Biochemist: An aspartate sits beside a hydrophobic patch on the helices of our target, a plasmid stabilisation system protein from Lachnospiraceae. The binder is a nanobody.

Target: MTYNLIITETANNALDEIVYYIINKLKNPLAAIDFLNEVQSKYENVCVNPEMYEYVRDQRLAEKGYRKIPVDNYVIFYLVNDEKKEIEIHDVFYCRENYGRFL

Starting binder: EVQLQASGGGLVQAGGSLRLSCAASGSIYPTYTLAWYRQSPGKERELVAKSNVLKTEQADSVKGRFTISNDAAKNTVDLQMNSLKPEDTAVYYCNASPLFGSGDNVRGADVWGQGTQVTVSS

Where do they meet?

Structural biologist: Numbering sequentially along each chain, without an antibody scheme, that aspartate is the target's Asp16. CDR1 lies against it, CDR2 meets the target's Leu36, and CDR3 sets Phe100 among mostly hydrophobic side chains. All structures and binding effects here are computed estimates, untested by experiment.

Biochemist: The binder's Tyr29 rests on target Asp16, and Leu54 on target Ile33, Leu36 and Asn37. Say we introduce Tyr29→Asp/Leu54→Tyr. Gain, loss, or no real change?

Structural biologist: A large predicted loss, with no reliable pose. Repulsion from Asp16 or crowding by the new ring could be responsible.

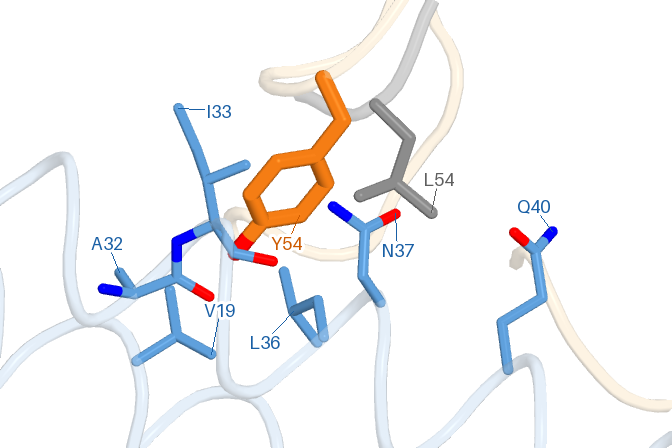
Leu54→Tyr overlaid on the parent's pose, with the old side chain gray, the new one orange, and target residues including Ile33, Leu36 and Asn37 blue. Here and below, any dashes link polar atoms that lie close in one sampled model; only those that persist from model to model count as bonds in the text.

Biochemist: The binder's Val106 touches target Glu9, while Gly108 has no steady partner. Would Val106→Asp/Gly108→Glu be preferred over the parent, our best design so far?

Structural biologist: No, neither is predicted to bind better. The new acids find no steady partners, and binder Val53 and Arg107 lose contacts with target Leu36 and Asn13, respectively, apparently at little net cost.

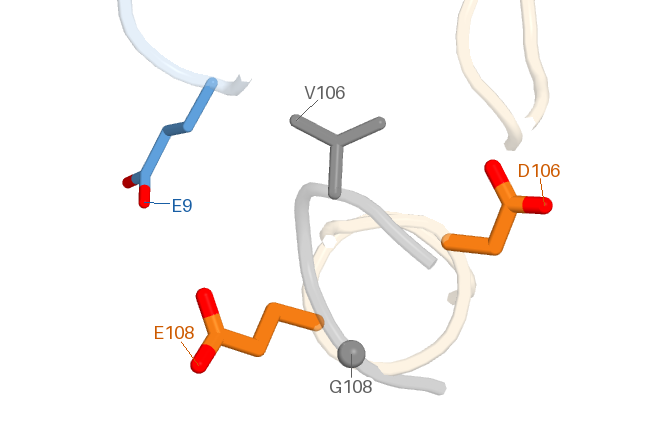
Val106→Asp/Gly108→Glu near target Glu9, with the parent overlaid on the new pose.

Biochemist: The binder's Tyr29 lies against target Asp16, while Arg107 forms a salt bridge to it and hydrogen-bonds to target Asn13. Would Tyr29→Lys/Arg107→Asn strengthen the grip?

Structural biologist: Yes, predicted binding strengthens, and this becomes the parent. Lys29 takes over the bond to Asn13 and rests on Asp16, while Asn107 only grazes target Glu9. Positive charge may be better placed in CDR1, though neither edit is isolated.

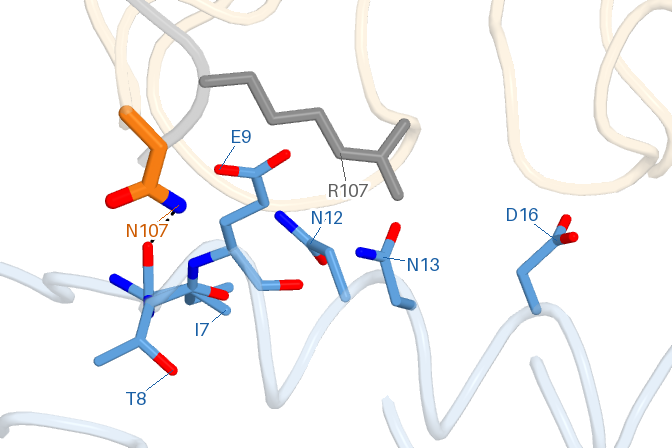
Arg107→Asn with target Glu9, Asn12, Asn13 and Asp16.

Biochemist: Given that faint contact with target Glu9, what is the expected affinity change for Asn107→Gly?

Structural biologist: None to speak of, so the asparagine stays. Glycine also brushes Glu9, suggesting that the amide contributes little.

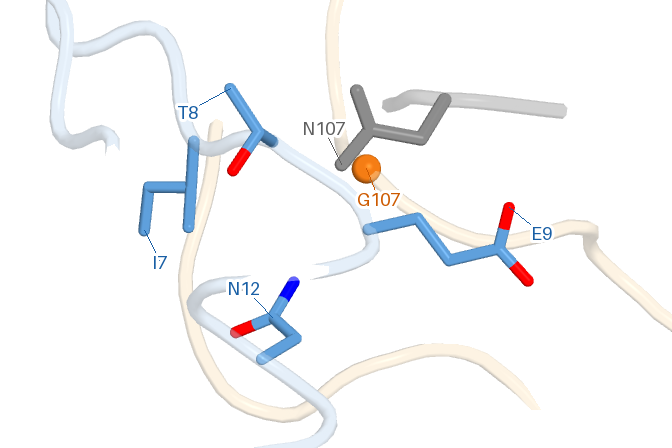
Asn107→Gly with target Ile7, Thr8, Glu9 and Asn12.

Biochemist: The binder's Val53 now sits against target Ile33. How would Val53→Ile change engagement?

Structural biologist: It strengthens modelled engagement and is carried forward. Ile53 reaches both Ile33 and Leu36 on the target, so the extra carbon probably fills a hydrophobic gap.

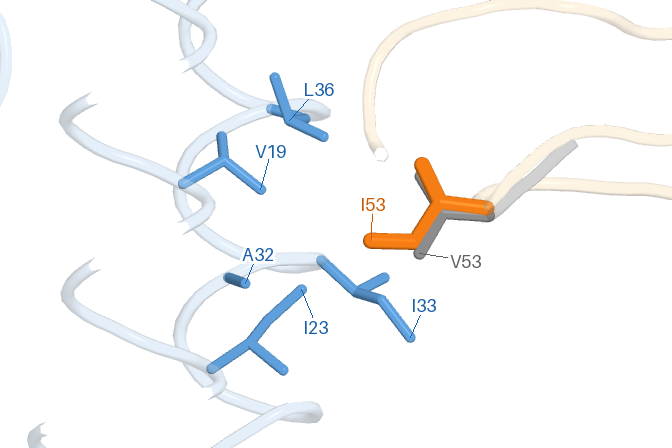
Val53→Ile with target Val19, Ile23, Ile33 and Leu36.

Biochemist: Say we make Lys29→Ala/Ile53→Asn, replacing the partners of target Asn13 and Asp16, and of Ile33 and Leu36. Gain, loss, or no real change?

Structural biologist: A large predicted loss, and no trustworthy placement. Alanine cannot make lysine's side-chain hydrogen bond, and asparagine would bring polarity to a greasy patch. Either could hurt.

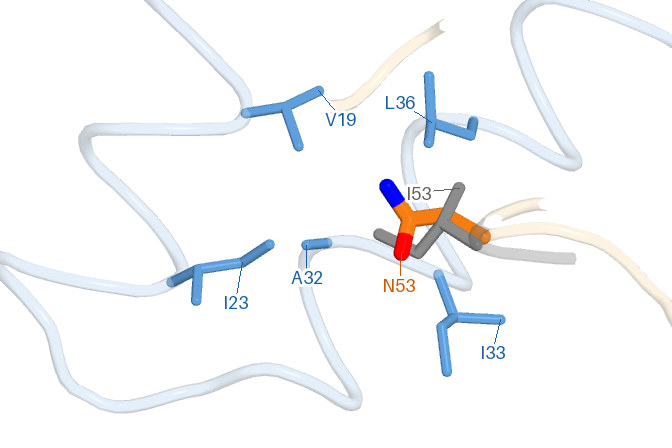
Ile53→Asn with target Val19, Ile23, Ile33 and Leu36.

Biochemist: The binder's Gly101 skims target Leu5 and Ile7. Would Gly101→Ala be preferred over the parent?

Structural biologist: No, they are predicted to bind about equally. Alanine keeps those light contacts. Binder Ser102 gains packing against target Ile6 and a hydrogen bond to the Ile7 backbone, and binder Gly103 pairs with the backbone of target Leu5. Extra contacts need not bring a net benefit.

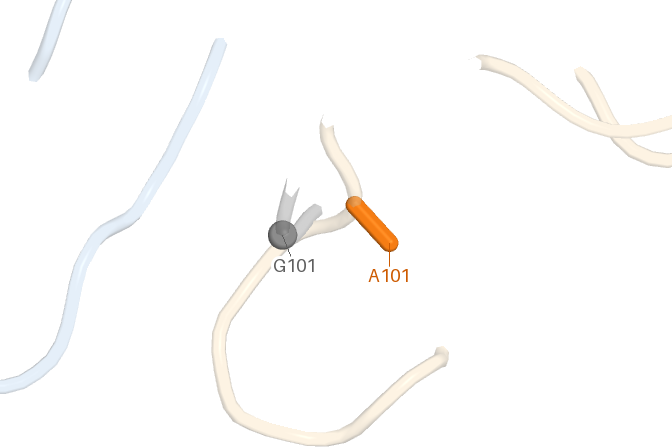
Gly101→Ala, with no target residue close enough to draw.

Biochemist: In the parent, Gly101 still skims that target strand and Gly103 has no steady contact. Would Gly101→Ala/Gly103→Pro strengthen the grip?

Structural biologist: No, predicted binding stays roughly where it was. Ala101 brushes target Ile7, Pro103 brushes target Leu5, and binder Ser102 bonds to the Ile7 backbone. The loop seems to tolerate some stiffening.

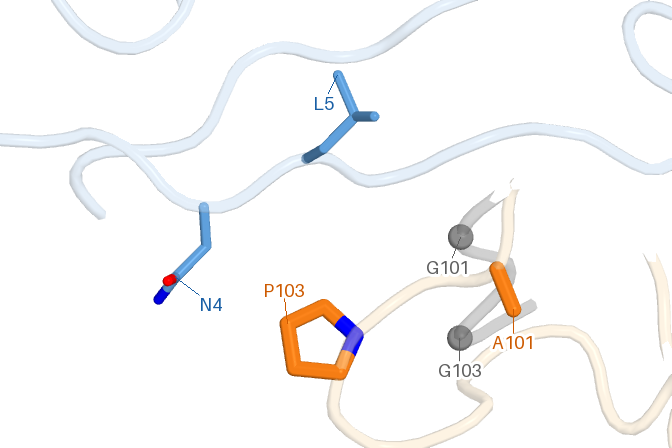
Gly101→Ala/Gly103→Pro near target Asn4 and Leu5, with the parent overlaid on the new pose.

Biochemist: The binder's Leu54 covers target Ile33 and Leu36. What is the expected affinity change for Leu54→Ile?

Structural biologist: A decrease. Ile54 keeps Ile33 but loses Leu36, although binder Ile53 picks up target Ile23. Branching nearer the backbone probably fits less well, despite similar hydrophobicity.

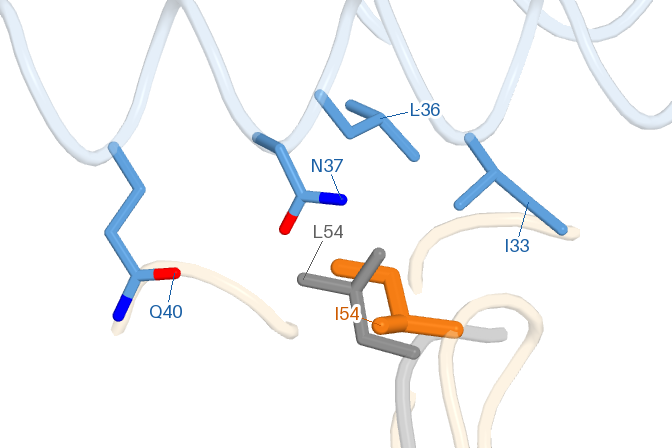
Leu54→Ile with target Ile33, Leu36, Asn37 and Gln40.

Biochemist: The binder's Pro98 and Asp104 lightly touch target Asn12 and Ile6, respectively. How would Pro98→Ile/Asp104→Tyr change engagement?

Structural biologist: It greatly weakens predicted engagement, leaving no dependable pose. Such faint contacts don't explain that. Perhaps proline shapes CDR3, or tyrosine is too bulky.

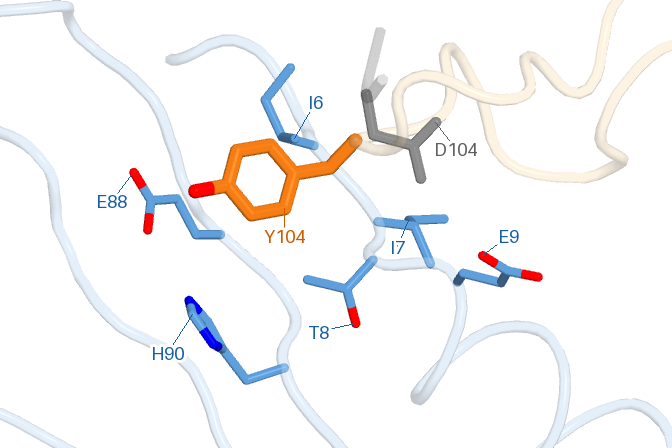
Asp104→Tyr with target residues including Ile6, Glu88 and His90.

Biochemist: Neither Asn52 nor Val106 in the parent steadily contacts the target. Say we introduce Asn52→Asp/Val106→Asp. Gain, loss, or no real change?

Structural biologist: A predicted gain, making this the parent. Neither aspartate has a steady partner, but the binder's backbone gains hydrogen bonds from Gly101 to target Asn12 and from Gly103 to the backbone of target Ile7. The effect may be indirect, through loop conformation, and neither edit can take sole credit.

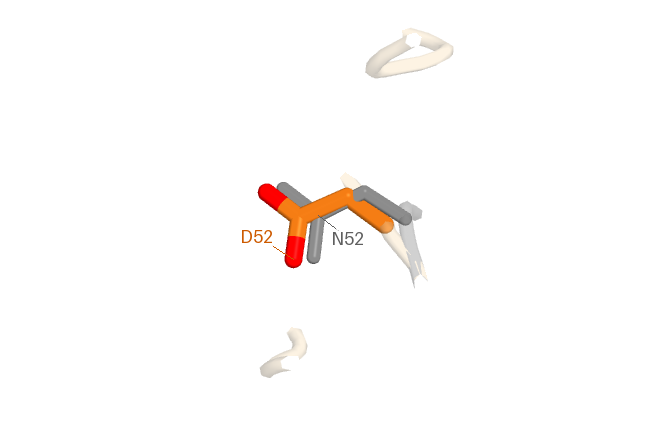
Asn52→Asp, with no target residue close enough to draw.

Biochemist: So binder Gly101 now bonds to target Asn12, while Gly108 remains unpartnered. Would Gly101→Ala/Gly108→Glu be preferred?

Structural biologist: No, the parent is predicted to bind better. Ala101 grazes target Ile7 and Glu108 has no steady contact. The Asn12 bond passes to binder Phe100, Ser102 bonds to target Ile7, and Gly103 switches to target Leu5. Both edits appeared in neutral steps earlier, so the cause is unclear.

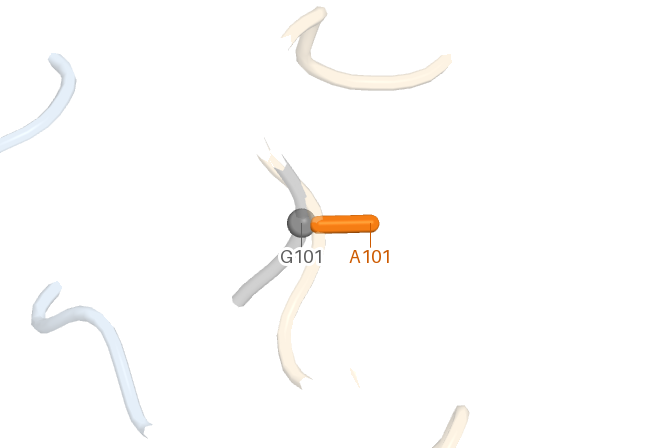
Gly101→Ala, with no target residue near enough to show.

Biochemist: The binder's Pro30 lies on target Asp16 and Val19, and Phe100 nestles among target Leu15, Leu36, Val39, Gln40 and Tyr43. Would Pro30→Ala/Phe100→Leu strengthen the grip?

Structural biologist: No, the modelled grip weakens. Ala30 trades its packing for a backbone hydrogen bond to Asp16, Leu100 loses Leu15 and Leu36, and the bonds from binder Gly101 and Gly103 disappear. Leucine may underfill the ring's space, though alanine could contribute too.

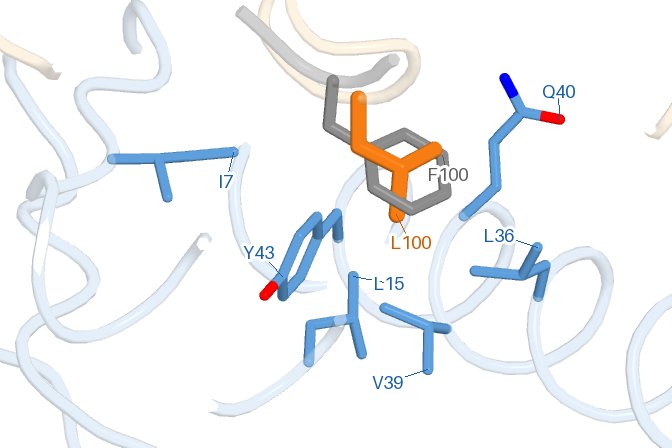
Phe100→Leu with target Leu15, Leu36, Val39, Gln40 and Tyr43.

Biochemist: What is the expected affinity change for Pro30→Leu alone, at that contact with target Asp16 and Val19?

Structural biologist: Essentially none. Leu30 bonds to Asp16 through its backbone and leans on target Val19 and Tyr20. That may be offset by losing the two glycine bonds and binder Ile53's contact with target Ile33.

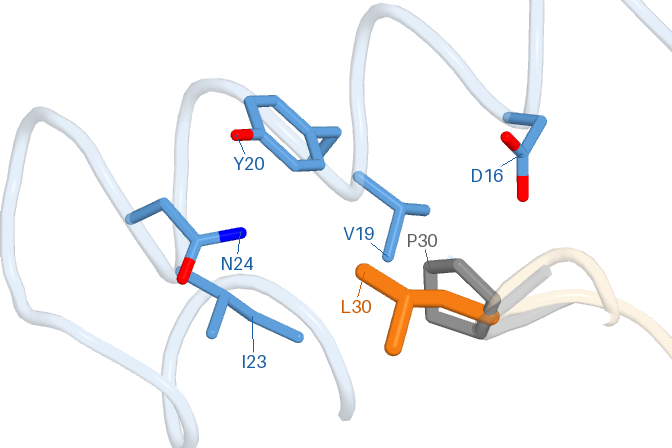
Pro30→Leu with target Asp16, Val19 and Tyr20.

Biochemist: How would Pro30→Leu/Gly101→Ala change engagement, altering the partners of target Asp16, Val19 and Asn12 together?

Structural biologist: It leaves predicted engagement about unchanged. Leu30 makes the same contacts as in the previous step, Ala101 brushes target Ile7, and CDR3 rearranges its hydrogen bonds to reach target Asn12, Ile7 and Leu5. The exchange appears roughly even.

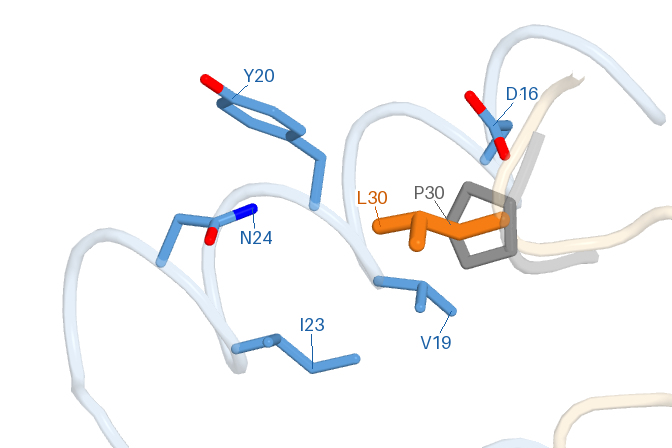
Pro30→Leu in the paired variant, with target Asp16, Val19 and Tyr20.

Biochemist: Say we change those same contacts with Pro30→Ser/Gly101→Leu. Gain, loss, or no real change?

Structural biologist: A large predicted loss. Ser30 only skims target Asp16, Val19 and Ile23, Leu101 skims target Leu5 and Ile7, and both glycine bonds go. Serine may offer too little nonpolar surface, or leucine may distort CDR3.

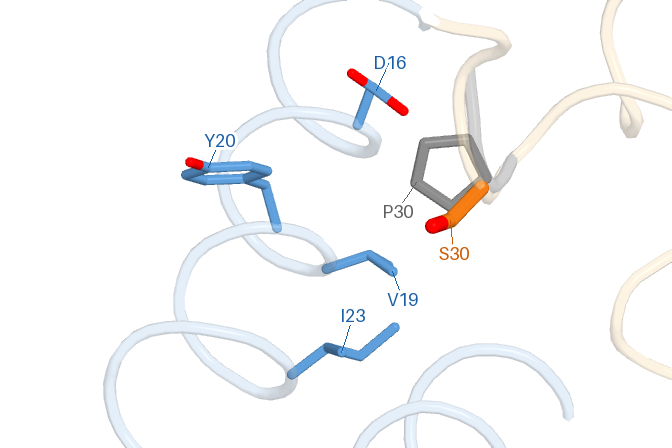
Pro30→Ser with target Asp16, Val19, Tyr20 and Ile23.

Biochemist: The binder's Ser97 has no lasting target contact. Would Ser97→Ala be preferred over the parent?

Structural biologist: No, neither is expected to bind better. Alanine has no steady contact either, so the hydroxyl seems dispensable.

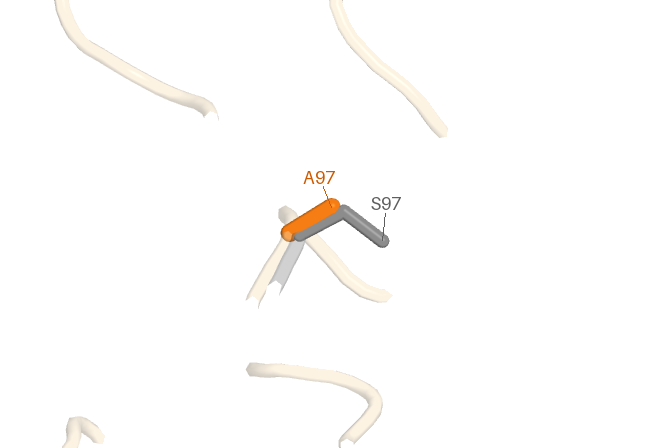
Ser97→Ala, with no target residue close enough to draw.

Biochemist: Which design comes out best overall?

Structural biologist: The one carrying Tyr29→Lys/Asn52→Asp/Val53→Ile/Val106→Asp/Arg107→Asn. It is predicted to bind far better than the start, with moderate confidence in its interface.

Final binder: EVQLQASGGGLVQAGGSLRLSCAASGSIKPTYTLAWYRQSPGKERELVAKSDILKTEQADSVKGRFTISNDAAKNTVDLQMNSLKPEDTAVYYCNASPLFGSGDNDNGADVWGQGTQVTVSS

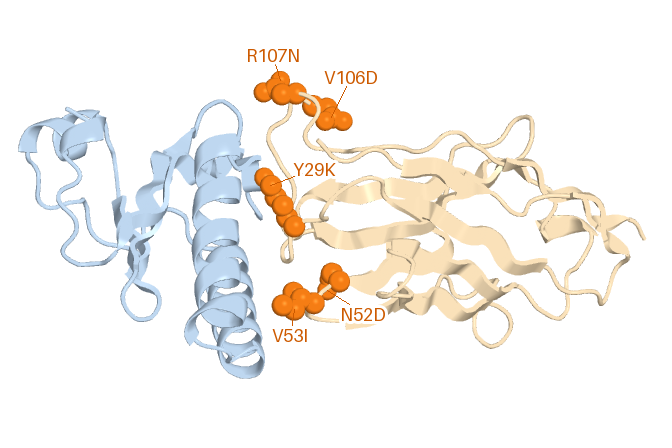
The final complex, with the target pale blue, the binder pale orange, and side chains that differ from the start as orange spheres.

Biochemist: What does this target want from a binder?

Structural biologist: The predictions favor well-fitted hydrophobic side chains around the target's Leu36: isoleucine over valine at binder position 53, leucine over isoleucine at 54, and probably the ring of Phe100. The binder's Thr31 and Leu99 join that patch but were never varied. At target Asn13 and Asp16, they favor hydrogen-bond donors, here binder Lys29 and Thr31, with proline or leucine at 30 covering target Val19. CDR3 appears to benefit from backbone bonds to target Ile7 and Asn12, with a small residue at 101.

The warnings come from paired edits, so they are less certain. In the binder, avoid acid or alanine at 29, polar residues at 30 and 53, extra bulk at 54 and 101, and replacing Pro98 and Asp104 together with larger side chains.